# Shaping a minibinder for a phBC6A51-type homeodomain protein

The target is a homeodomain phBC6A51-type domain-containing protein from Bacillales, possibly a single domain of it.

Target sequence: MKEKYSILDAKQEKAIIALINEPTITRAARAAGIGETTLYRWLQEEGFNKEYRSVRKQALSQTIARLQTGTTKAAETLEEVMDDKEASSSSRVTASKTVLEMAFKAYELEELASKMDDLEKRLDDSLK

Starting binder sequence: SDDDDDSDDKREELREIFKQLRALHPFLVNLKEPAEIVDEIIEKIKKKDKDTKKLVKKVEKRAEKTDDPIAKQMYKLLLEILELI

Predicted structure:
Amino acid sequence: MKEKYSILDAKQEKAIIALINEPTITRAARAAGIGETTLYRWLQEEGFNKEYRSVRKQALSQTIARLQTGTTKAAETLEEVMDDKEASSSSRVTASKTVLEMAFKAYELEELASKMDDLEKRLDDSLK
Amino acid sequence: SDDDDDSDDKREELREIFKQLRALHPFLVNLKEPAEIVDEIIEKIKKKDKDTKKLVKKVEKRAEKTDDPIAKQMYKLLLEILELI
């Protein structure tokens, strides 16, 4: 494994992990064994804040990949139950209902996606 | 580290933020509250209103209150957008 070159010291790296895993700055500071004031100050520093956001986004990417894989497995399971004439009628109805509910939710999802596209375009234009 | 590089860095960061927002949003339980926040950010930009303090606090409170882990992550990403405005 290639050693990562970091501009942060070991305490700061521990604090970033705590910030990702804890719901509040107070708890993150306690978990990292540092003062809350120190952690607030670090979050205002460009280098620490940028590294924190980078690590958080990497962790989120792993979560997204697992969700996408789980979605594929869930869809396969629903299809198998819907097609299985040996499954209980109630299981087949529940699987069918779940598929229909997801299809009807698509309109709300497209509306939010459209809003996000509009926001991204406006932000990109404002950076010119 | 100079002014020219700051705009390119922000565009790359925004691209990643929106990539993650798009990937997460299909898993939301409640679409209305995150959509409201997106609308409020859009209005800030349209009006060139850089005073984001109240909206930041609103989003922080929603991120703390929600039981939906997908919404919690999306609110954190929206807070990063507000920091770039």
């Amino acid at each position: 494994m290639k050693e990562k070159y970091s501009i942060l010291d070991a305490k700061q790296e521990k604090a970033i992990i705590a910030l990702i895993n804890e719901p509040t700055i107070t708890r993150a500071a306690r978990a990292a064994g540092i003062g809350e004031t120190t952690l607030y100050r670090w979050l205002q520093e460009e280098g620490f804040n940028k590294e924190y956001r980078s690590v958080r986004k990497q962790a989120l990417s792993q979560t997204i990949a697992r969700l996408q894989t789980g979605t594929t497995k869930a869809a396969e399971t629903l299809e198998e139950v819907m097609d299985d004439k040996e499954a209980s009628s109630s299981s087949r109805v529940t699987a069918s209902k779940t598929v229909l509910e997801m299809a009807f939710k698509a309109y709300e999802l497209e509306e939010l996606a459209s809003k996000m596209d509009d926001l991204e375009k406006r932000l990109d234009d404002s950076l010119k | 580290s100079d002014d020219d590089d700051d705009s390119d860095d922000k565009r790359e960061e925004l691209r990643e933020i929106f990539k993650q927002l798009r990937a997460l949003h299909p898993f939301l339980v409640n679409l209305k509250e995150p959509a409201e926040i997106v609308d409020e950010i859009i209005e800030k930009i349209k009006k060139k209103d850089k005073d984001t303090k109240k909206l930041v606090k609103k989003v922080e409170k929603r991120a703390e209150k929600t039981d939906d882990p997908i919404a919690k992550q999306m609110y954190k990403l929206l807070l990063e957008i507000l920091e770039l405005i």

No experimental measurements are involved: all structures and binding effects are computational predictions.

## Binder helices 1 and 4

Next to the starting binder, our first template, the Arg22Tyr/Ile81Asp mutant is predicted to bind worse. Binder Arg22, in helix 1, forms salt bridges with target Asp117 and Glu120, whereas tyrosine only grazes target Thr63. In helix 4, Asp81 pairs with target Arg53 and Arg56, but brings a charge against Leu119 and Leu123 and close to the like-charged Glu120. The pose shifts, and either substitution could be responsible.

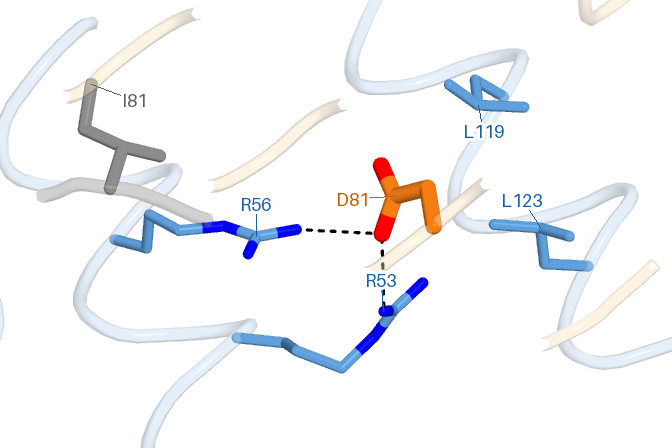
Ile81Asp near target Arg53, Arg56, Leu119 and Leu123, with the old binder laid onto the new pose, the old side chain gray, the new one orange and target residues blue. The close-ups each come from a single predicted structure, whose polar contacts are dashed; only those that persist from model to model count as bonds in the text.

After Met74Phe/Glu83Met, the binder is expected to bind tighter. Both positions lie in helix 4. Met74 hardly reaches target Met116, while the phenylalanine ring packs against it. Glu83 has no steady partner, and methionine there brushes target Ile25 and Leu43. Better nonpolar contact is a plausible explanation, though the credit cannot be divided. This mutant becomes the template.

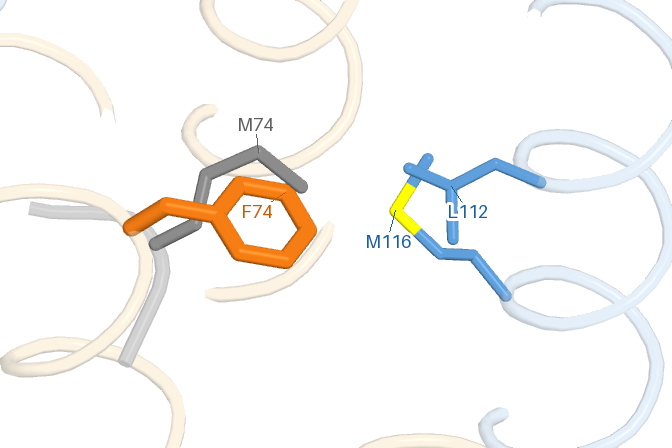
Met74Phe with target Leu112 and Met116.

Predicted binding after Lys72Met is better than that of the template. Lys72, in helix 4, makes no lasting contact, whereas methionine rests on target Pro23. Nearby, binder Lys76 now packs on target Glu22, and binder Met83 on target Ile25. An uncharged side chain appears to help this helix settle against the target's loop. Met72 is carried forward.

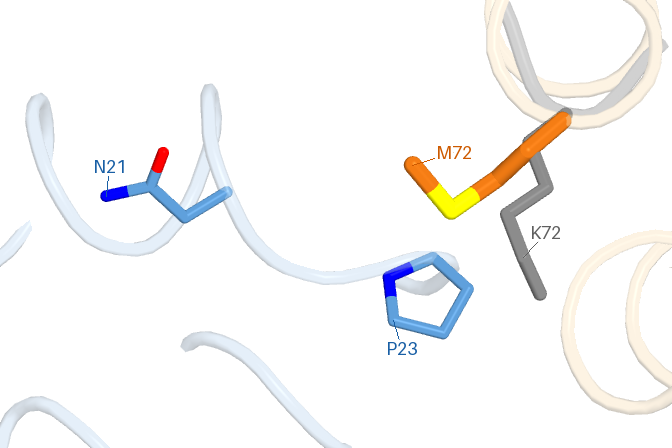
Lys72Met with target Asn21 and Pro23.

## Binder helices 2 and 4

Next to the template, Ile45Met/Met72Gln is predicted to bind about equally well, so the template stays. Position 45, in helix 2, packs on target Arg122 and Leu123 with either side chain. Gln72 keeps the contact with target Pro23, suggesting that this site accepts a polar, uncharged residue as well as a nonpolar one.

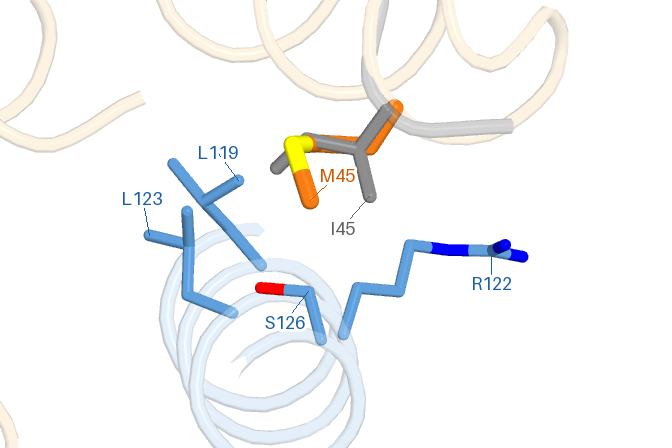
Ile45Met with target Leu119, Arg122, Leu123 and Ser126.

After Leu77Ile, the binder is expected to bind more loosely. Leu77, in helix 4, lies against target Arg56 and Leu60, but isoleucine retains only a glancing contact with Leu60. Binder Glu80 also loses its packing on Arg56. Isoleucine branches closer to the backbone than leucine, so shape probably matters here as well as hydrophobicity. Leu77 stays.

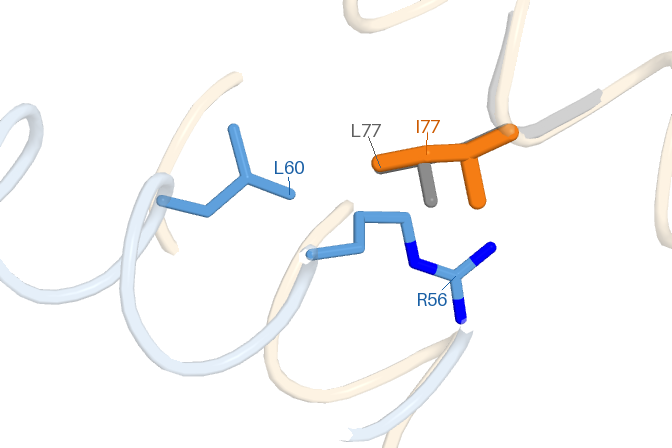
Leu77Ile with target Arg56 and Leu60.

Predicted binding after Leu24Glu/Val38Met is far worse than that of the template, and the pair is dropped. In the template, Leu24 of helix 1 packs on target Ile64, and Val38 of helix 2 on target Lys115 and Leu119. The mutant cannot be placed reliably, so there are no new contacts to read. A charge on a nonpolar patch could be costly, as could a longer side chain in a snug site.

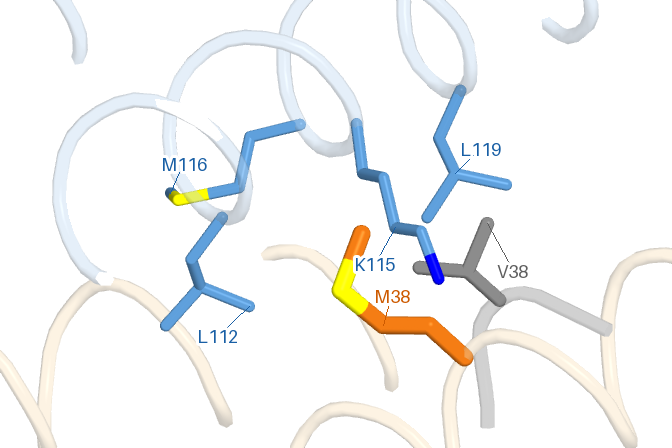
Val38Met with target Leu112, Lys115, Met116 and Leu119.

Next to the template, Ile45Leu/Ile70Leu is modelled to bind equally well and is not adopted. Leu45 still meets target Arg122 and Leu123, and Leu70, in helix 4, still meets target Leu67. Unlike position 77, these sites seem indifferent to where the side chain branches.

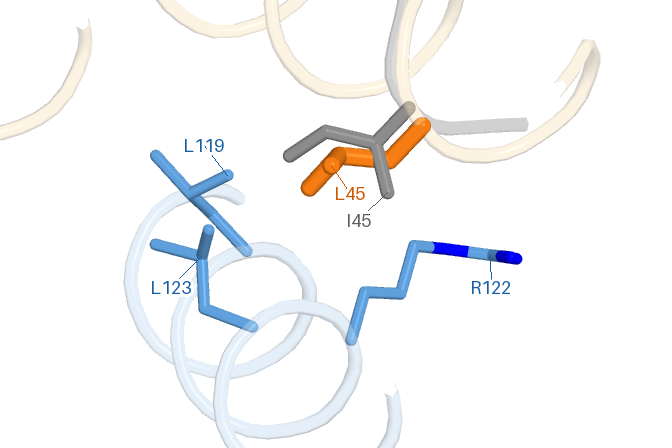
Ile45Leu with target Leu119, Arg122 and Leu123.

## Helix 1, the adjoining loop and helix 4

After Glu16Trp/Arg22Lys, the binder is expected to bind as before. In helix 1, Glu16 packs on target Lys57, and tryptophan extends that contact to Arg56 and Leu60. Lys22 preserves arginine's salt bridges to target Asp117 and Glu120. The wider contact brings no evident net gain, and the template is unchanged.

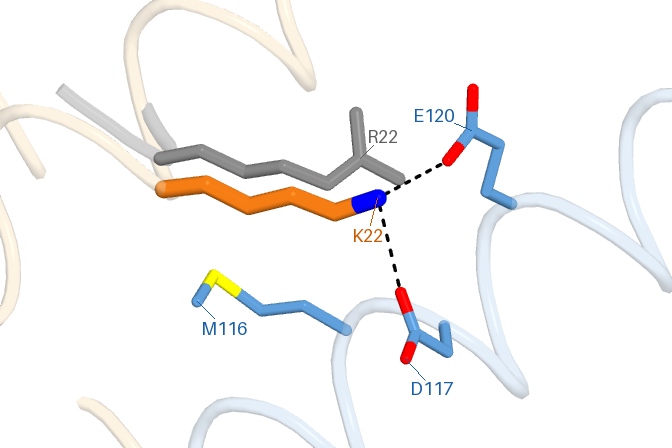
Arg22Lys with target Met116, Asp117 and Glu120.

Predicted binding after Val29Gln is on par with that of the template. Val29, in the loop after helix 1, makes a backbone hydrogen bond to target Lys105, while glutamine has no steady contact. That bond appears dispensable, but valine stays.

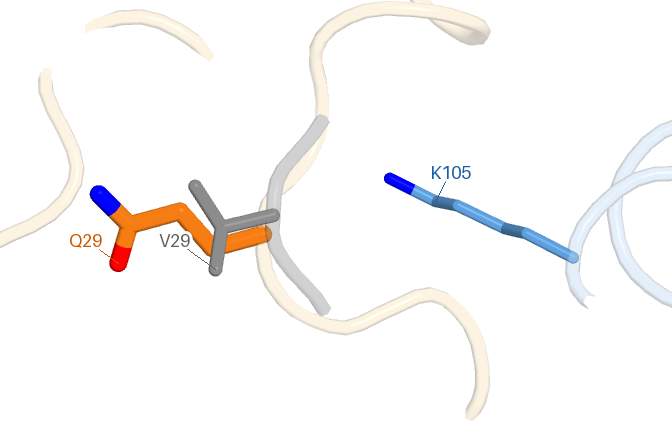
Val29Gln with target Lys105.

Next to the template, Pro26Phe is predicted to bind equally well. Pro26, in helix 1, only skims target Leu109, and phenylalanine packs against it. The contacts do not explain why this brings no benefit. Proline is retained.

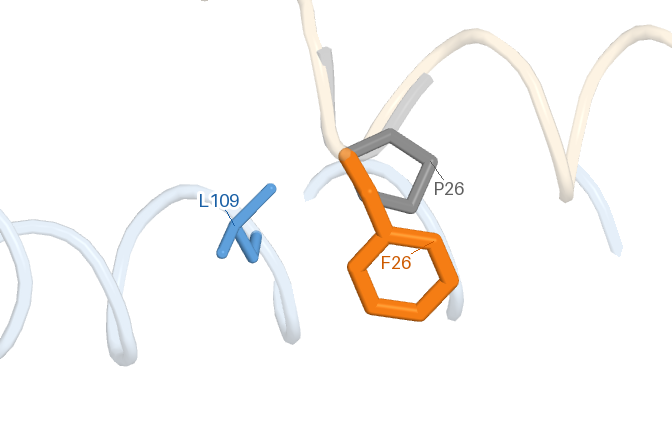
Pro26Phe with target Leu109.

After Glu80Gln, the binder is expected to bind much as before. Glu80, in helix 4, hydrogen-bonds to target Tyr52, forms a salt bridge with target Arg56 and packs on both. Glutamine keeps only the packing on Tyr52. The polar bonds may be worth little because water competes for the same groups. The template keeps Glu80.

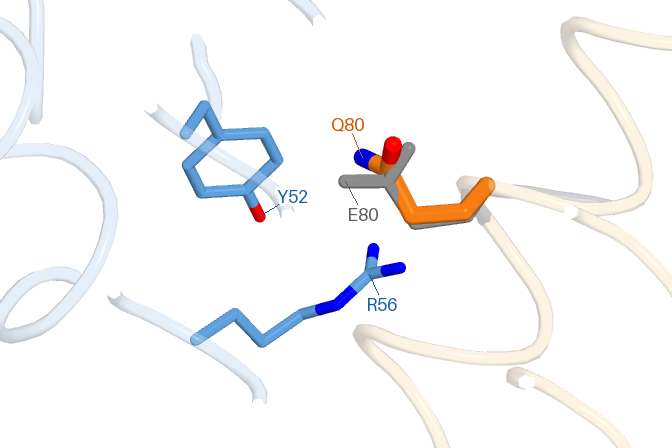
Glu80Gln with target Tyr52 and Arg56.

Predicted binding after Lys10Trp/Ile81Leu matches that of the template, which stays. Lys10, in helix 1, rests on target Leu127, and tryptophan also covers Asp124 and Lys128. In helix 4, leucine at 81 turns a faint contact with target Leu123 into packing. However, binder Arg11 loses its hydrogen bond to the backbone of target Asp124 and its packing on Leu127, so gains and losses may cancel.

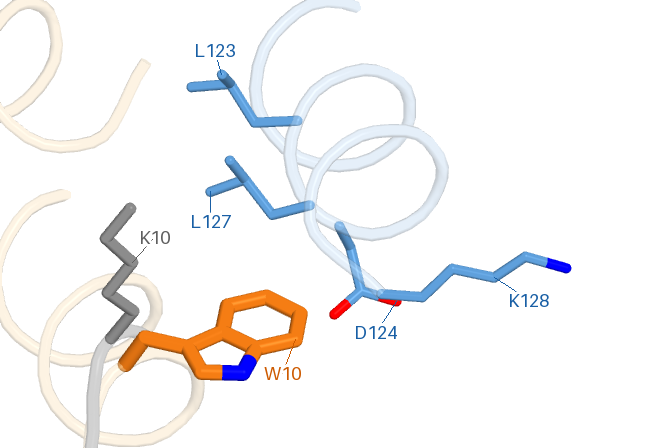
Lys10Trp with target Leu123, Asp124, Leu127 and Lys128.

Next to the template, Ala23Phe/Leu79Ile is predicted to bind worse and is set aside. Binder position 23, in helix 1, packs on target Ile64 with either side chain, so the ring finds no new partner. Position 79, in helix 4, trades a light touch on target Pro23 for one on Ile25, and binder Lys76 loses its packing on target Glu22. Crowding is possible, but the contacts give no clear cause.

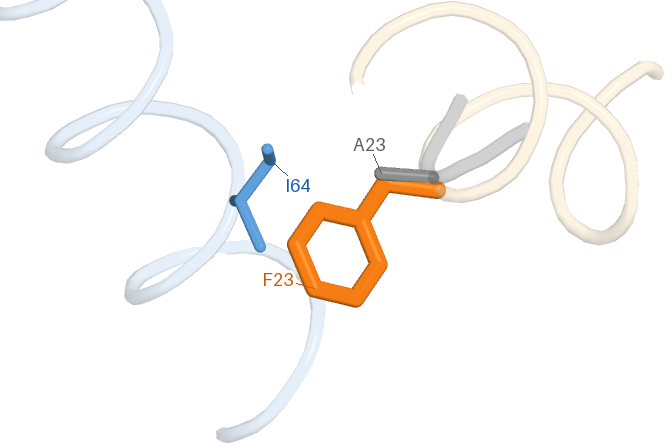
Ala23Phe with target Ile64.

## Contacts around the binder's helical bundle

After Leu31Phe/Glu64Lys, the binder is expected to bind as before, and neither substitution is kept. Leu31, in helix 2, packs on target Glu108 and Leu109, and phenylalanine adds Lys105 and Leu112. Binder position 64, in helix 3, rests on target Pro23 and Thr24 with either charge, suggesting that the contact depends little on the charged tip.

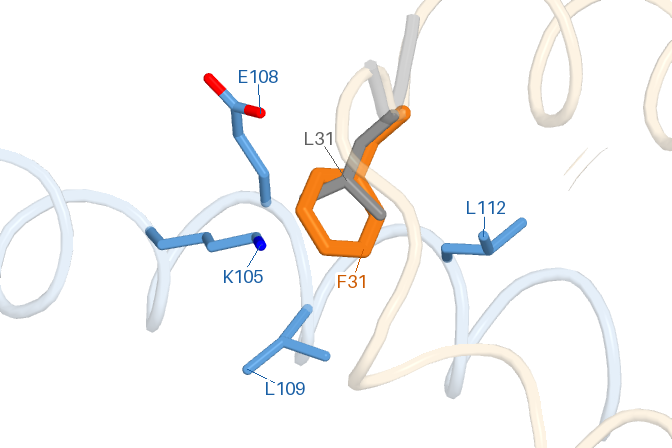
Leu31Phe with target Lys105, Glu108, Leu109 and Leu112.

Predicted binding after Glu16Asp/Lys76Gln is worse than that of the template. In helix 1, Asp16 replaces packing on target Lys57 with a salt bridge. In helix 4, Lys76 hydrogen-bonds to the backbone of target Leu19, Ile20 and Glu22 and packs on Glu22 and Pro23. Glutamine loses the Ile20 bond and the packing. Lysine's long, charged arm probably suits this cluster of backbone oxygens better, although its role is not isolated. The pair is dropped.

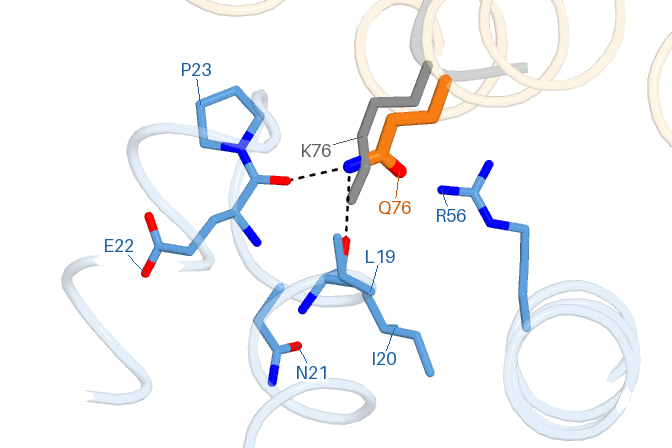
Lys76Gln with target Leu19, Ile20, Asn21, Glu22, Pro23 and Arg56.

Next to the template, Arg22Gln/Ile70Leu is modelled to bind equally well. Gln22 gives up the salt bridges, but hydrogen-bonds to target Asp117 and the backbone of Ala113, and packs on Ala113 and Met116. Leu70 again meets target Leu67. Position 22 therefore seems not to need a positive charge if other contacts replace it. The template stays.

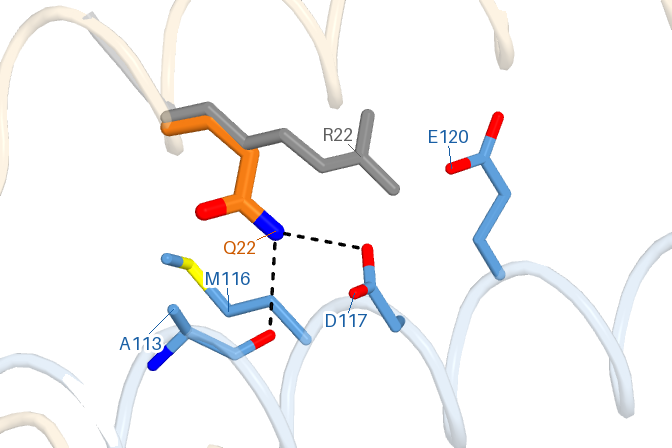
Arg22Gln with target Ala113, Met116, Asp117 and Glu120.

After Ala63Glu/Gln73Met, the binder is expected to bind more loosely, so the pair is not kept. Binder position 63, in helix 3, grazes target Pro23 before and after. Met73, in helix 4, keeps glutamine's packing on target Leu60 and adds Thr63. Binder Lys76, however, loses its bond to target Ile20 and its packing on Glu22, an indirect change that may contribute.

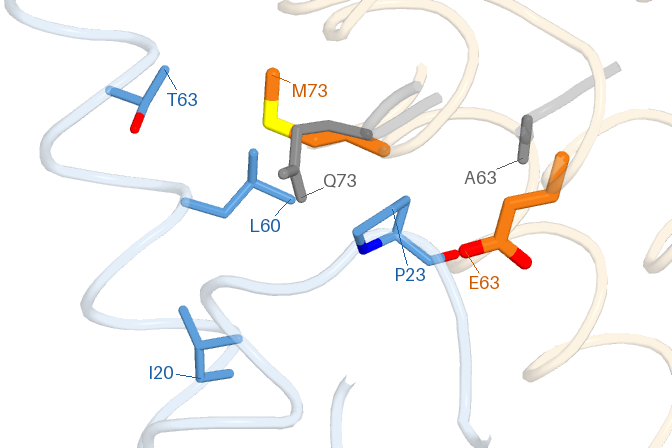
Gln73Met and Ala63Glu with target Ile20, Pro23, Leu60 and Thr63.

Predicted binding after Arg11Lys/Lys46Glu is on par with that of the template, which is retained. In helix 1, Lys11 keeps the packing on target Leu127 but loses arginine's salt bridge and backbone hydrogen bond to target Asp124. In helix 2, Glu46 turns a like-charge encounter with target Arg122 into a salt bridge. The effects may offset each other, or both may be small.

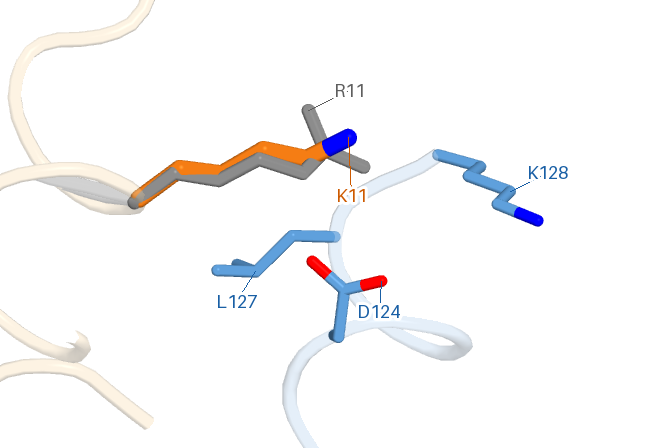
Arg11Lys with target Asp124, Leu127 and Lys128.

Next to the template, Asp2Leu/Phe27Tyr is predicted to bind better. Both positions are in helix 1, and position 2 has no steady target contact in either form. Phe27 packs on target Leu67 and Gln68, whereas tyrosine lies against Ile64 and Leu67. Target Leu60 gains packing from binder Leu24, and target Arg56 a hydrogen bond from binder Gln20. The repositioned ring may help, but an indirect effect of Leu2 cannot be excluded. Both are carried forward.

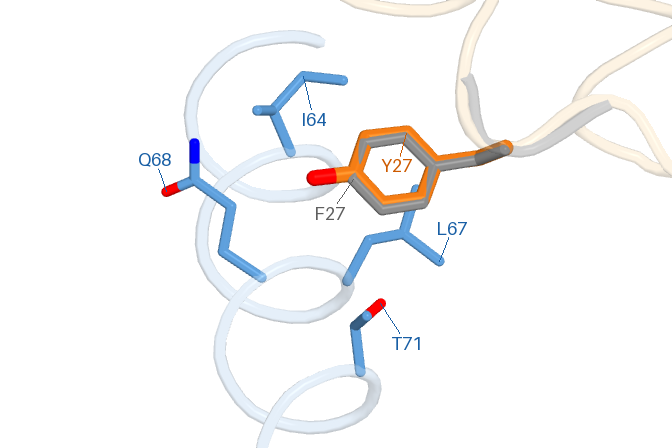
Phe27Tyr with target Ile64, Leu67, Gln68 and Thr71.

## The interface as a whole

The best design carries Asp2Leu/Phe27Tyr/Lys72Met/Met74Phe/Glu83Met. It is predicted to bind far better than the starting binder, with a confidently modelled interface.

Final binder sequence: SLDDDDSDDKREELREIFKQLRALHPYLVNLKEPAEIVDEIIEKIKKKDKDTKKLVKKVEKRAEKTDDPIAMQFYKLLLEILMLI

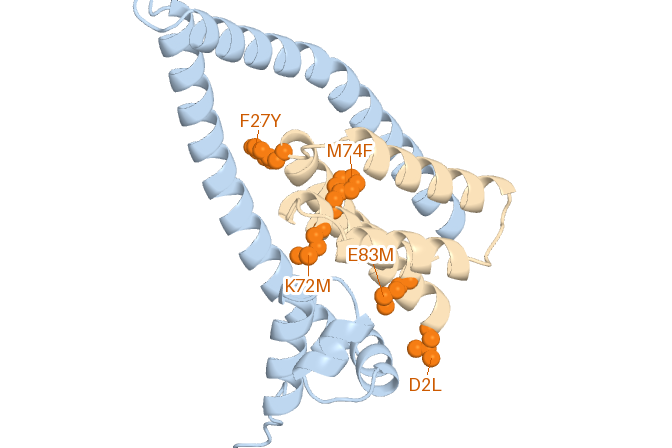
The whole final complex, with the target pale blue, the binder pale orange and side chains that differ from the start shown as orange spheres.

The predictions favor nonpolar packing along two helical stretches of the target. Target Leu60, Ile64 and Leu67 are met by binder Ala23, Leu24, Tyr27, Ile70 and Gln73. The stretch from target Leu109 to Leu123 is covered by binder Phe18, His25, Leu31, Val38, Ile41, Ile42, Ile45 and Phe74. Several of these were never varied, so their importance is inferred from contacts alone. Positions 45 and 70 accept similar nonpolar residues, while position 77, against target Arg56, prefers leucine to isoleucine.

Around target Pro23, the predictions favor an uncharged methionine or glutamine at binder position 72, lysine at 76 to reach the backbone, and probably methionine at 83 against target Ile25. Facing target Asp117, binder position 22 accommodates arginine, lysine or glutamine, all flexible hydrogen-bond donors.

The predictions argue against Leu77Ile and, less specifically because they came in pairs, against acidic residues at binder positions 24, 63 and 81, added bulk at 23 and 38, tyrosine at 22 and replacement of Lys76. Larger aromatic residues at 10, 16, 26 and 31 add contact without an evident predicted gain. They favor side chains that fit their site over those that simply cover more of the target.